Designing a minibinder against a Sporocytophaga kinase

The target is a kinase from Sporocytophaga, or possibly one domain of it.

Target sequence: MVIIVSGLPGSGKSFFAEKLSKLIKAKYLSSDIIRKELISNPTYSKEEKEAVYEEMKIRLNSLLSEKTDVILDATFFKDELRKSFCKECAQHKTNCKIIIISASEEDIKHRVSSQRAFSDADYSVYLKMKEQFELPETEFLELDSSKTDINLMLFKAVEYIK

Starting binder sequence: GLSPEEIEAANRREQEQAEANVKSNERLQALIREKMQAILASGDTSGAARKEYGDLEMLLGSLPAELPFLKARLREARRKVGLPQ

Co-folded model of the target and the binder:
Amino acid sequence: MVIIVSGLPGSGKSFFAEKLSKLIKAKYLSSDIIRKELISNPTYSKEEKEAVYEEMKIRLNSLLSEKTDVILDATFFKDELRKSFCKECAQHKTNCKIIIISASEEDIKHRVSSQRAFSDADYSVYLKMKEQFELPETEFLELDSSKTDINLMLFKAVEYIK
Amino acid sequence: GLSPEEIEAANRREQEQAEANVKSNERLQALIREKMQAILASGDTSGAARKEYGDLEMLLGSLPAELPFLKARLREARRKVGLPQ
Repeated sequence: MVIIVSGLPGSGKSFFAEKLSKLIKAKYLSSDIIRKELISNPTYSKEEKEAVYEEMKIRLNSLLSEKTDVILDATFFKDELRKSFCKECAQHKTNCKIIIISASEEDIKHRVSSQRAFSDADYSVYLKMKEQFELPETEFLELDSSKTDINLMLFKAVEYIK
Repeated sequence: GLSPEEIEAANRREQEQAEANVKSNERLQALIREKMQAILASGDTSGAARKEYGDLEMLLGSLPAELPFLKARLREARRKVGLPQ
């Protein structure tokens, strides 16, 4: 099984995705980790983003050949991109599930502003990405990190992926 | 100013959320402990089994410590809506 964990910066996506991967014994693929491995001075250009997602897809295909459960942690703000990853899963006869992590604008603003030393994202980038974020046309689970504690989010995710 | 009706509705939503939070903590603890016991019962001592057990142990480690705080919030939320402790 493959689970796409999608969400904007500051949503709590990676914290959730990493814990879920440990709970269900899944391999954890993070676009942020892959970027750091491939690129010494990230610019977050379109070409850089495409290279990161292409590497993630290569790693996913290797894991799918081994029949390993996988969690994909990235913004995935375009539905076409999520669909392309689900197509890889279908080619290996593997189920693909989508979980979207959201948060209130006020929580996002606070979290992004407080992470200046760690994150390249800021509030203006968040607003642009929010405007561009596309909801899936297919079934998905949405979890609001502003309204739901992490343990309830994890429990709902486990019930959803059964 | 909220109206009495708005205050009651907010208190009820808070109480329902507090119930869900306690239940999810308890259910998640049970799920993790079940997985850990299954590993022990299998007798599997491989590196993969040890890693899985360690990951589960780390996830479990925070849940029992959080539960008393969640239960305290539930007791207060129940008081506000007239439910038993």

All structures and outcomes here are computer predictions, and none is a laboratory measurement.

1. Gain, loss or no change in predicted binding from K35M? A large loss. The binder's K35, on helix 1, only grazes the target's L23. Methionine keeps a long side chain but removes the charge, and the mutant cannot be placed reliably on the target. So faint a contact does not explain so large an effect. The starting design remains the parent sequence.

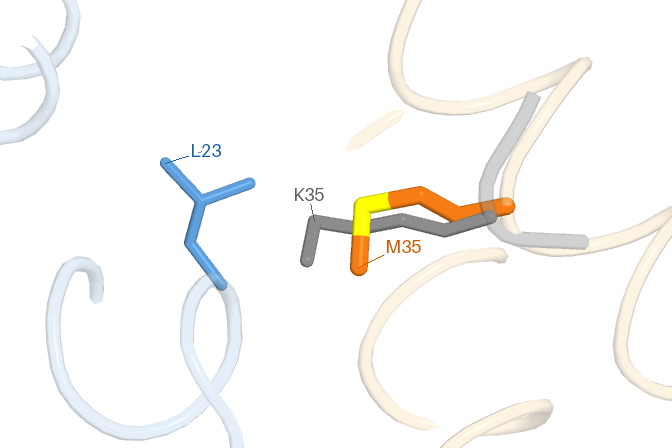
K35M overlaid on the parent's pose near target L23, with the old side chain gray, the new one orange and target residues blue. Throughout, dashed lines are the polar contacts of just the one model drawn; a bond that most other predictions lack is treated as absent in the text.

2. Should S24I be considered a gain-of-binding mutant? No, it is predicted to lose binding. The binder's S24, on helix 1, rests against target L152, while isoleucine reaches N151 and F155 as well. Touching more of the target does not help: a bulky, branched side chain may crowd a spot that suits a small polar one. The serine stays.

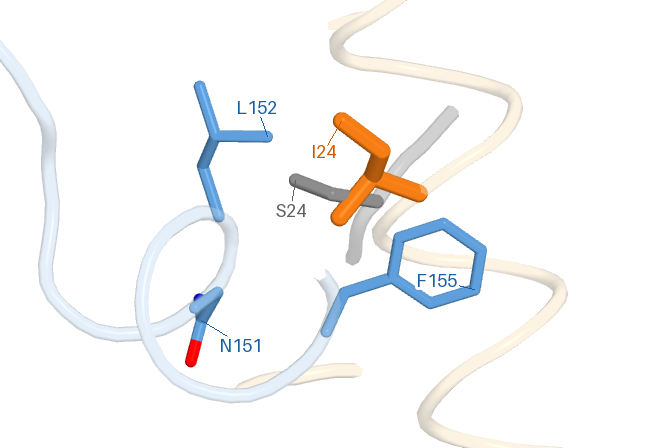
S24I with target N151, L152 and F155.

3. Would S24P/E52Q/D55N be a stronger or a weaker candidate for binding the target? Weaker, the prediction suggests. In the parent, binder S24 meets target L152, and on helix 2, E52 forms a salt bridge with target K25 while D55 lies against target K22. The mutant docks differently: P24 has no consistent contact, Q52 meets target K162, and N55 meets target I24 and V158. Neutralizing two acids that face lysines could loosen the original arrangement, and proline could distort helix 1, but the effects cannot be separated. None of the replacements is kept.

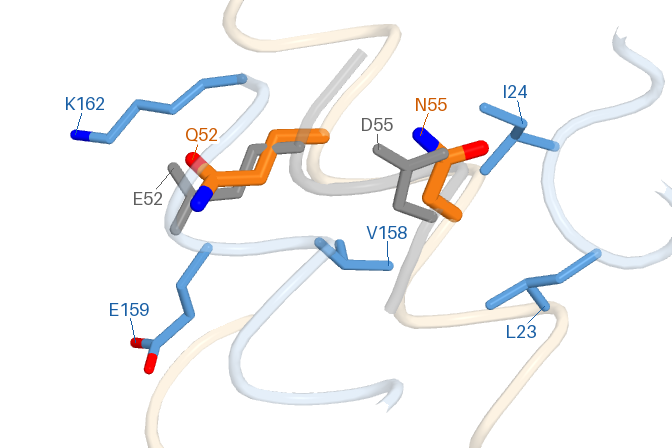
E52Q and D55N, with the parent overlaid on the new pose, beside target L23, I24, V158, E159 and K162.

4. Which better describes L28S/L63F: a stronger predicted binder than the parent sequence, or a weaker one? A much weaker one. Binder L28, on helix 1, fits against target L23, N151 and L154, and L63, on helix 2, also leans on N151. The mutant has no dependable docked position. Serine probably leaves a hydrophobic patch poorly covered, while phenylalanine may be too bulky beside N151; either or both could be responsible. Both leucines stay.

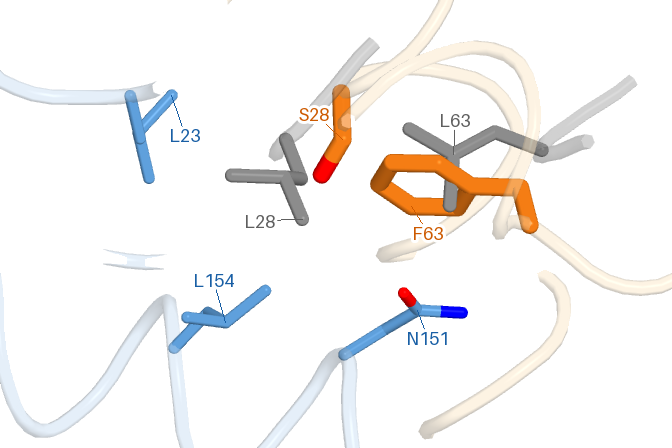
L28S and L63F overlaid on the parent's pose, with target L23, N151 and L154.

5. How would predicted binding shift if the binder took on K35E? It would likely weaken sharply. Reversing the charge beside target L23 leaves no trustworthy pose, just as removing it did. Since both methionine and glutamate do badly, the lysine's positive charge may matter, perhaps to the binder's own fold, although its slight contact with the target cannot establish this. K35 is retained.

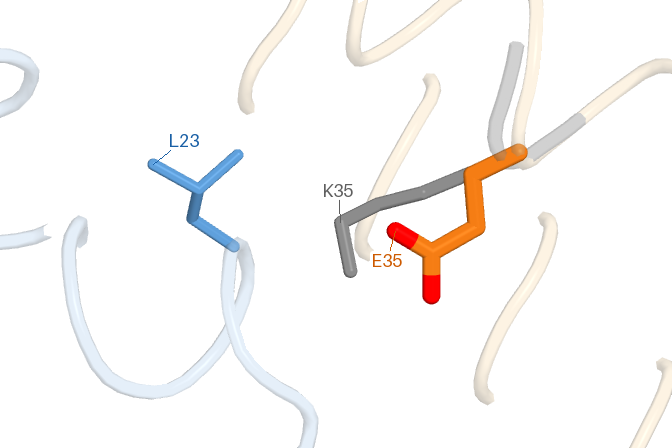
K35E overlaid on the parent's pose, with target L23.

6. Gain, loss or no change in predicted binding from N21D/F69N? Essentially no change. Binder N21, on helix 1, brushes target D149 and L152, whereas D21 has no lasting contact. Position 69, on helix 2, makes no regular contact as either residue. The mutant adopts a different pose, so the similar result does not show that these positions are unimportant in the original one. The parent sequence is unchanged.

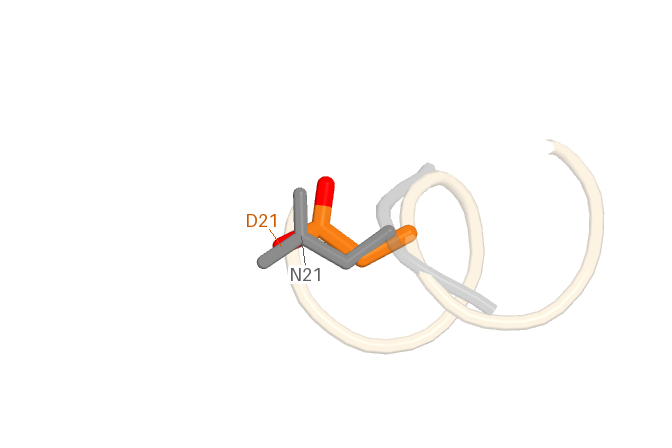
N21D, with the parent overlaid on the new pose and no target residue near enough to be drawn.

7. Should R27K be considered a gain-of-binding mutant? Yes, it is predicted to gain binding. Binder position 27, on helix 1, lies against target F155 both before and after. Each side chain offers a positive charge and a hydrocarbon stretch that can rest on an aromatic ring. The slimmer lysine may fit more comfortably, though the unchanged contact gives no clear reason. This mutant becomes the parent sequence.

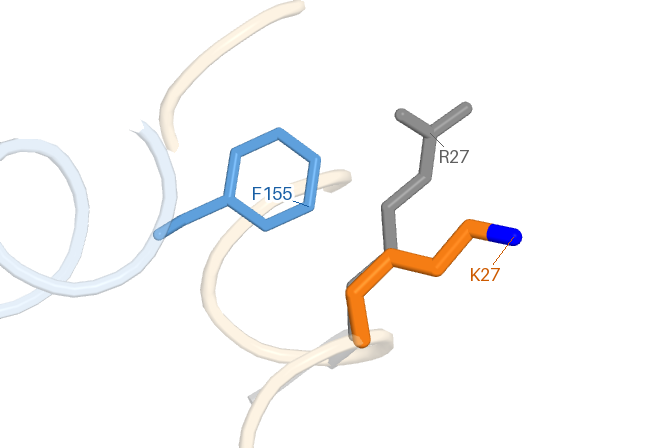
R27K with target F155.

8. Would N21V/L63S be a stronger or a weaker candidate for binding the target? Far weaker, by the prediction. Binder N21 skims target D149 and L152, and valine skims only D149. At position 63, the leucine's packing against target N151 dwindles to a light touch from serine. Binder N25 gains a hydrogen bond to N151, which evidently does not compensate. Losing the leucine's bulk is a plausible cause, but the valine may contribute too. Neither is carried forward.

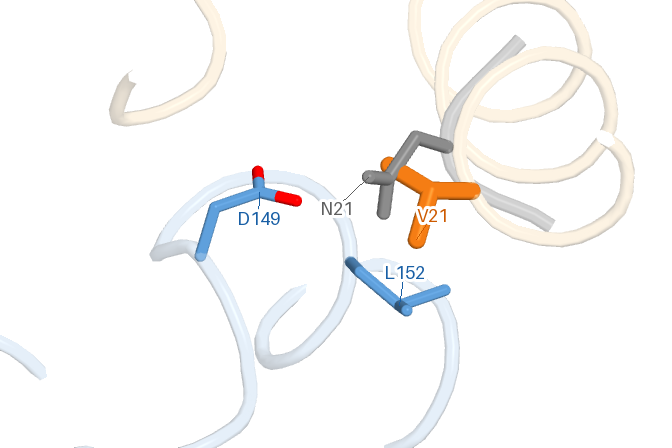
N21V with target D149 and L152.

9. Which better describes E52K/D55H/L56H: a stronger predicted binder than the parent sequence, or a weaker one? A far weaker one. On helix 2, the parent's E52 pairs with target K25, D55 meets target K22, and L56 lightly touches target K22 and L23. The mutant settles elsewhere. K52 contacts target K162 and forms a salt bridge with E159, H55 meets target I24 and V158, and H56 lies against target F155 and hydrogen-bonds to E159. As in mutant 3, removing both acids accompanies a changed pose and a worse result, suggesting that they help orient the binder, though neither is tested alone. The mutant is set aside.

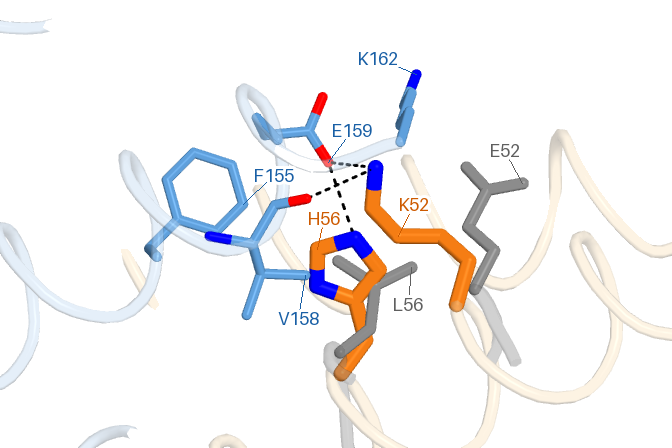
L56H and E52K, with the parent overlaid on the new pose, beside target F155, V158, E159 and K162.

10. How would predicted binding shift if the binder took on L56E? It would likely weaken greatly. Binder L56 makes only glancing contact with target K22 and L23, yet with glutamate there no convincing complex emerges. An acid might seem suited to a nearby lysine, but the leucine may instead support hydrophobic packing next to L23 or between the binder's helices. That reading also fits the poor result of the mutant containing L56H. The leucine stays.

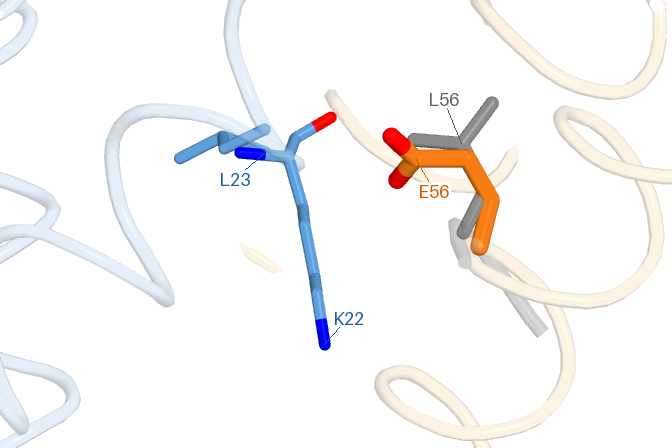
L56E overlaid on the parent's pose, with target K22 and L23.

11. Gain, loss or no change in predicted binding from S24I/L59F? A large loss. In the parent, binder S24 sits against target L152 and F155, and L59, on helix 2, nestles against target K19, K22 and L23. With both enlarged, the docking becomes uncertain. S24I was already unfavorable alone on the earlier parent, and a rigid ring at 59 may add further crowding, but L59F is not tested separately. Both replacements are dropped.

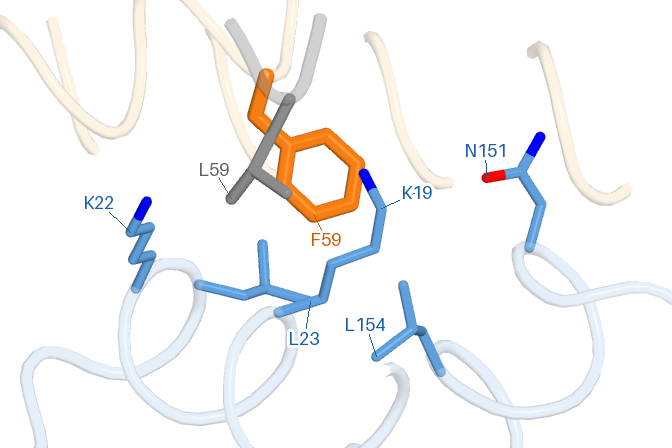
L59F with target K19, K22, L23, N151 and L154.

12. Should K23H/L70Y be considered a gain-of-binding mutant? Yes, its predicted binding improves. On helix 1, binder K23 hardly reaches target F155, whereas histidine packs against it. On helix 2, L70 has no consistent partner, whereas tyrosine hydrogen-bonds to target D149. One ring against another and a hydroxyl beside a carboxylate are both favorable pairings, so either or both may account for the gain. The two join K27 in the new parent sequence.

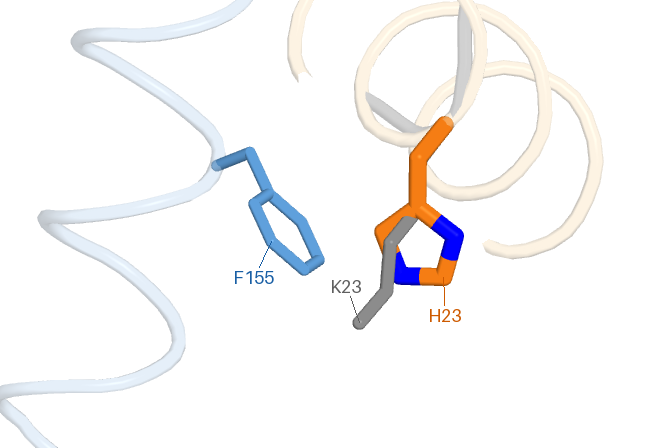
K23H with target F155.

13. Would A20T be a stronger or a weaker candidate for binding the target? Weaker, the prediction indicates. Binder position 20, on helix 1, touches target L152 as either residue. With threonine, however, binder H23 and L28 both lose contact with target F155, while L28 picks up target L23. The larger, branched side chain may nudge the helix away from F155. Alanine is kept.

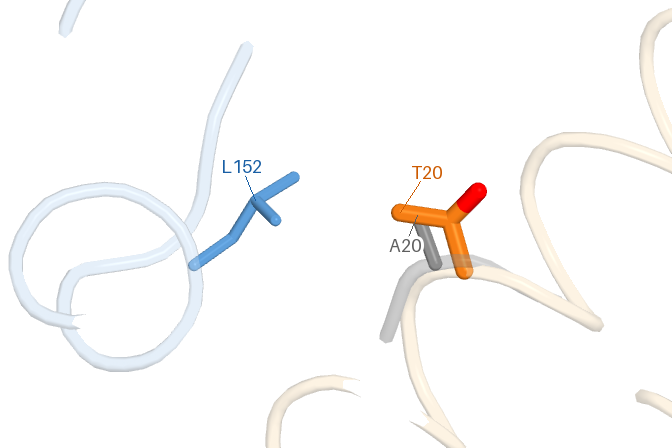
A20T with target L152.

14. Which better describes N25Y/K27T/L63F: a stronger predicted binder than the parent sequence, or a weaker one? A much weaker one. Binder N25, on helix 1, has no regular contact, while tyrosine meets target D149 and N151 and hydrogen-bonds to the latter. T27 still touches target F155, and F63 still touches target N151. Meanwhile, binder A20 loses target L152 and L28 gains target L23. Two new rings near N151 may displace the binder, and threonine may cover F155 less well than lysine, but no single cause is isolated. The parent sequence stands.

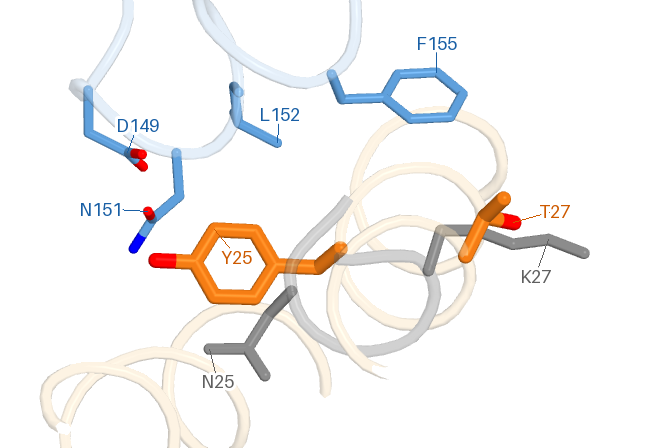
N25Y and K27T with target D149, N151, L152 and F155.

15. How would predicted binding shift if the binder took on Q17E/P64I/F69E? It would probably strengthen. Binder Q17, on helix 1, just brushes target K147 and L152, and glutamate makes no steady contact. Positions 64 and 69, on helix 2, have no stable target partner before or after, and binder L59 loses its contact with target K19. These contacts do not explain the gain. Removing a proline might steady helix 2, or the added acids might suit the target's lysines at a distance. All three replacements are carried forward.

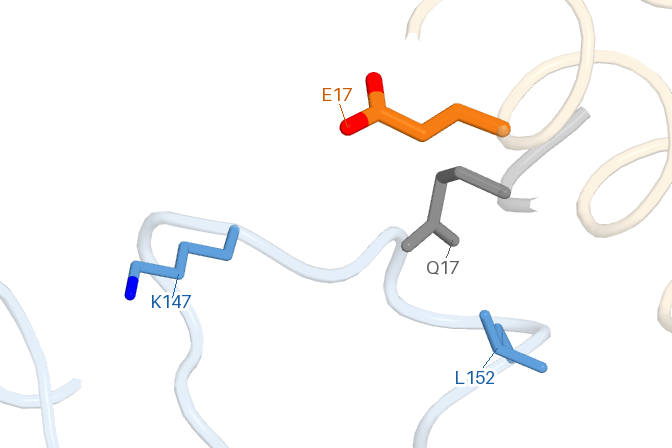
Q17E with target K147 and L152.

The best design overall is mutant 15, which carries Q17E/K23H/R27K/P64I/F69E/L70Y. It has a confidently modelled interface and is predicted to bind far better than the starting design.

Final binder sequence: GLSPEEIEAANRREQEEAEANVHSNEKLQALIREKMQAILASGDTSGAARKEYGDLEMLLGSLIAELPEYKARLREARRKVGLPQ

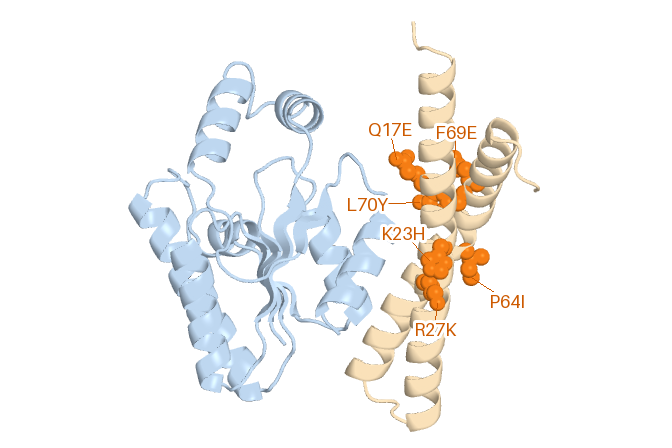
The final complex, with the target pale blue, the binder pale orange and the side chains that differ from the start shown as orange spheres.

The predictions favor a binder that covers the target's hydrophobic helical surface with aliphatic side chains. Binder L28 meets target N151, L154 and F155, L31 meets V158, I32 meets L23, L59 meets K22 and L23, and L63 meets N151. Near target L152, small residues are preferred: alanine at binder position 20, and serine at 24, which in the final model hydrogen-bonds to the L152 backbone. Beside target F155, lysine is favored over arginine at binder position 27. H23 arrived in a favorable pair, though it is not among the final model's main contacts.

Around this center, the favored design has polar partners for the target's polar residues. Binder E52 and D55 face target K25 and K22, E66 hydrogen-bonds to target N151, and Y70 hydrogen-bonds to target D149, which binder N21 also touches.

The predictions argue against isoleucine at binder position 24, threonine at 20, glutamate at 56, and methionine or glutamate at 35, even though L56 and K35 scarcely reach the target. With less certainty, because the replacements came in groups, they also discourage removing the acids at 52 and 55 or exchanging the leucines at 28, 59 and 63 for much smaller or bulkier residues. An added contact or hydrogen bond does not by itself make a better predicted binder.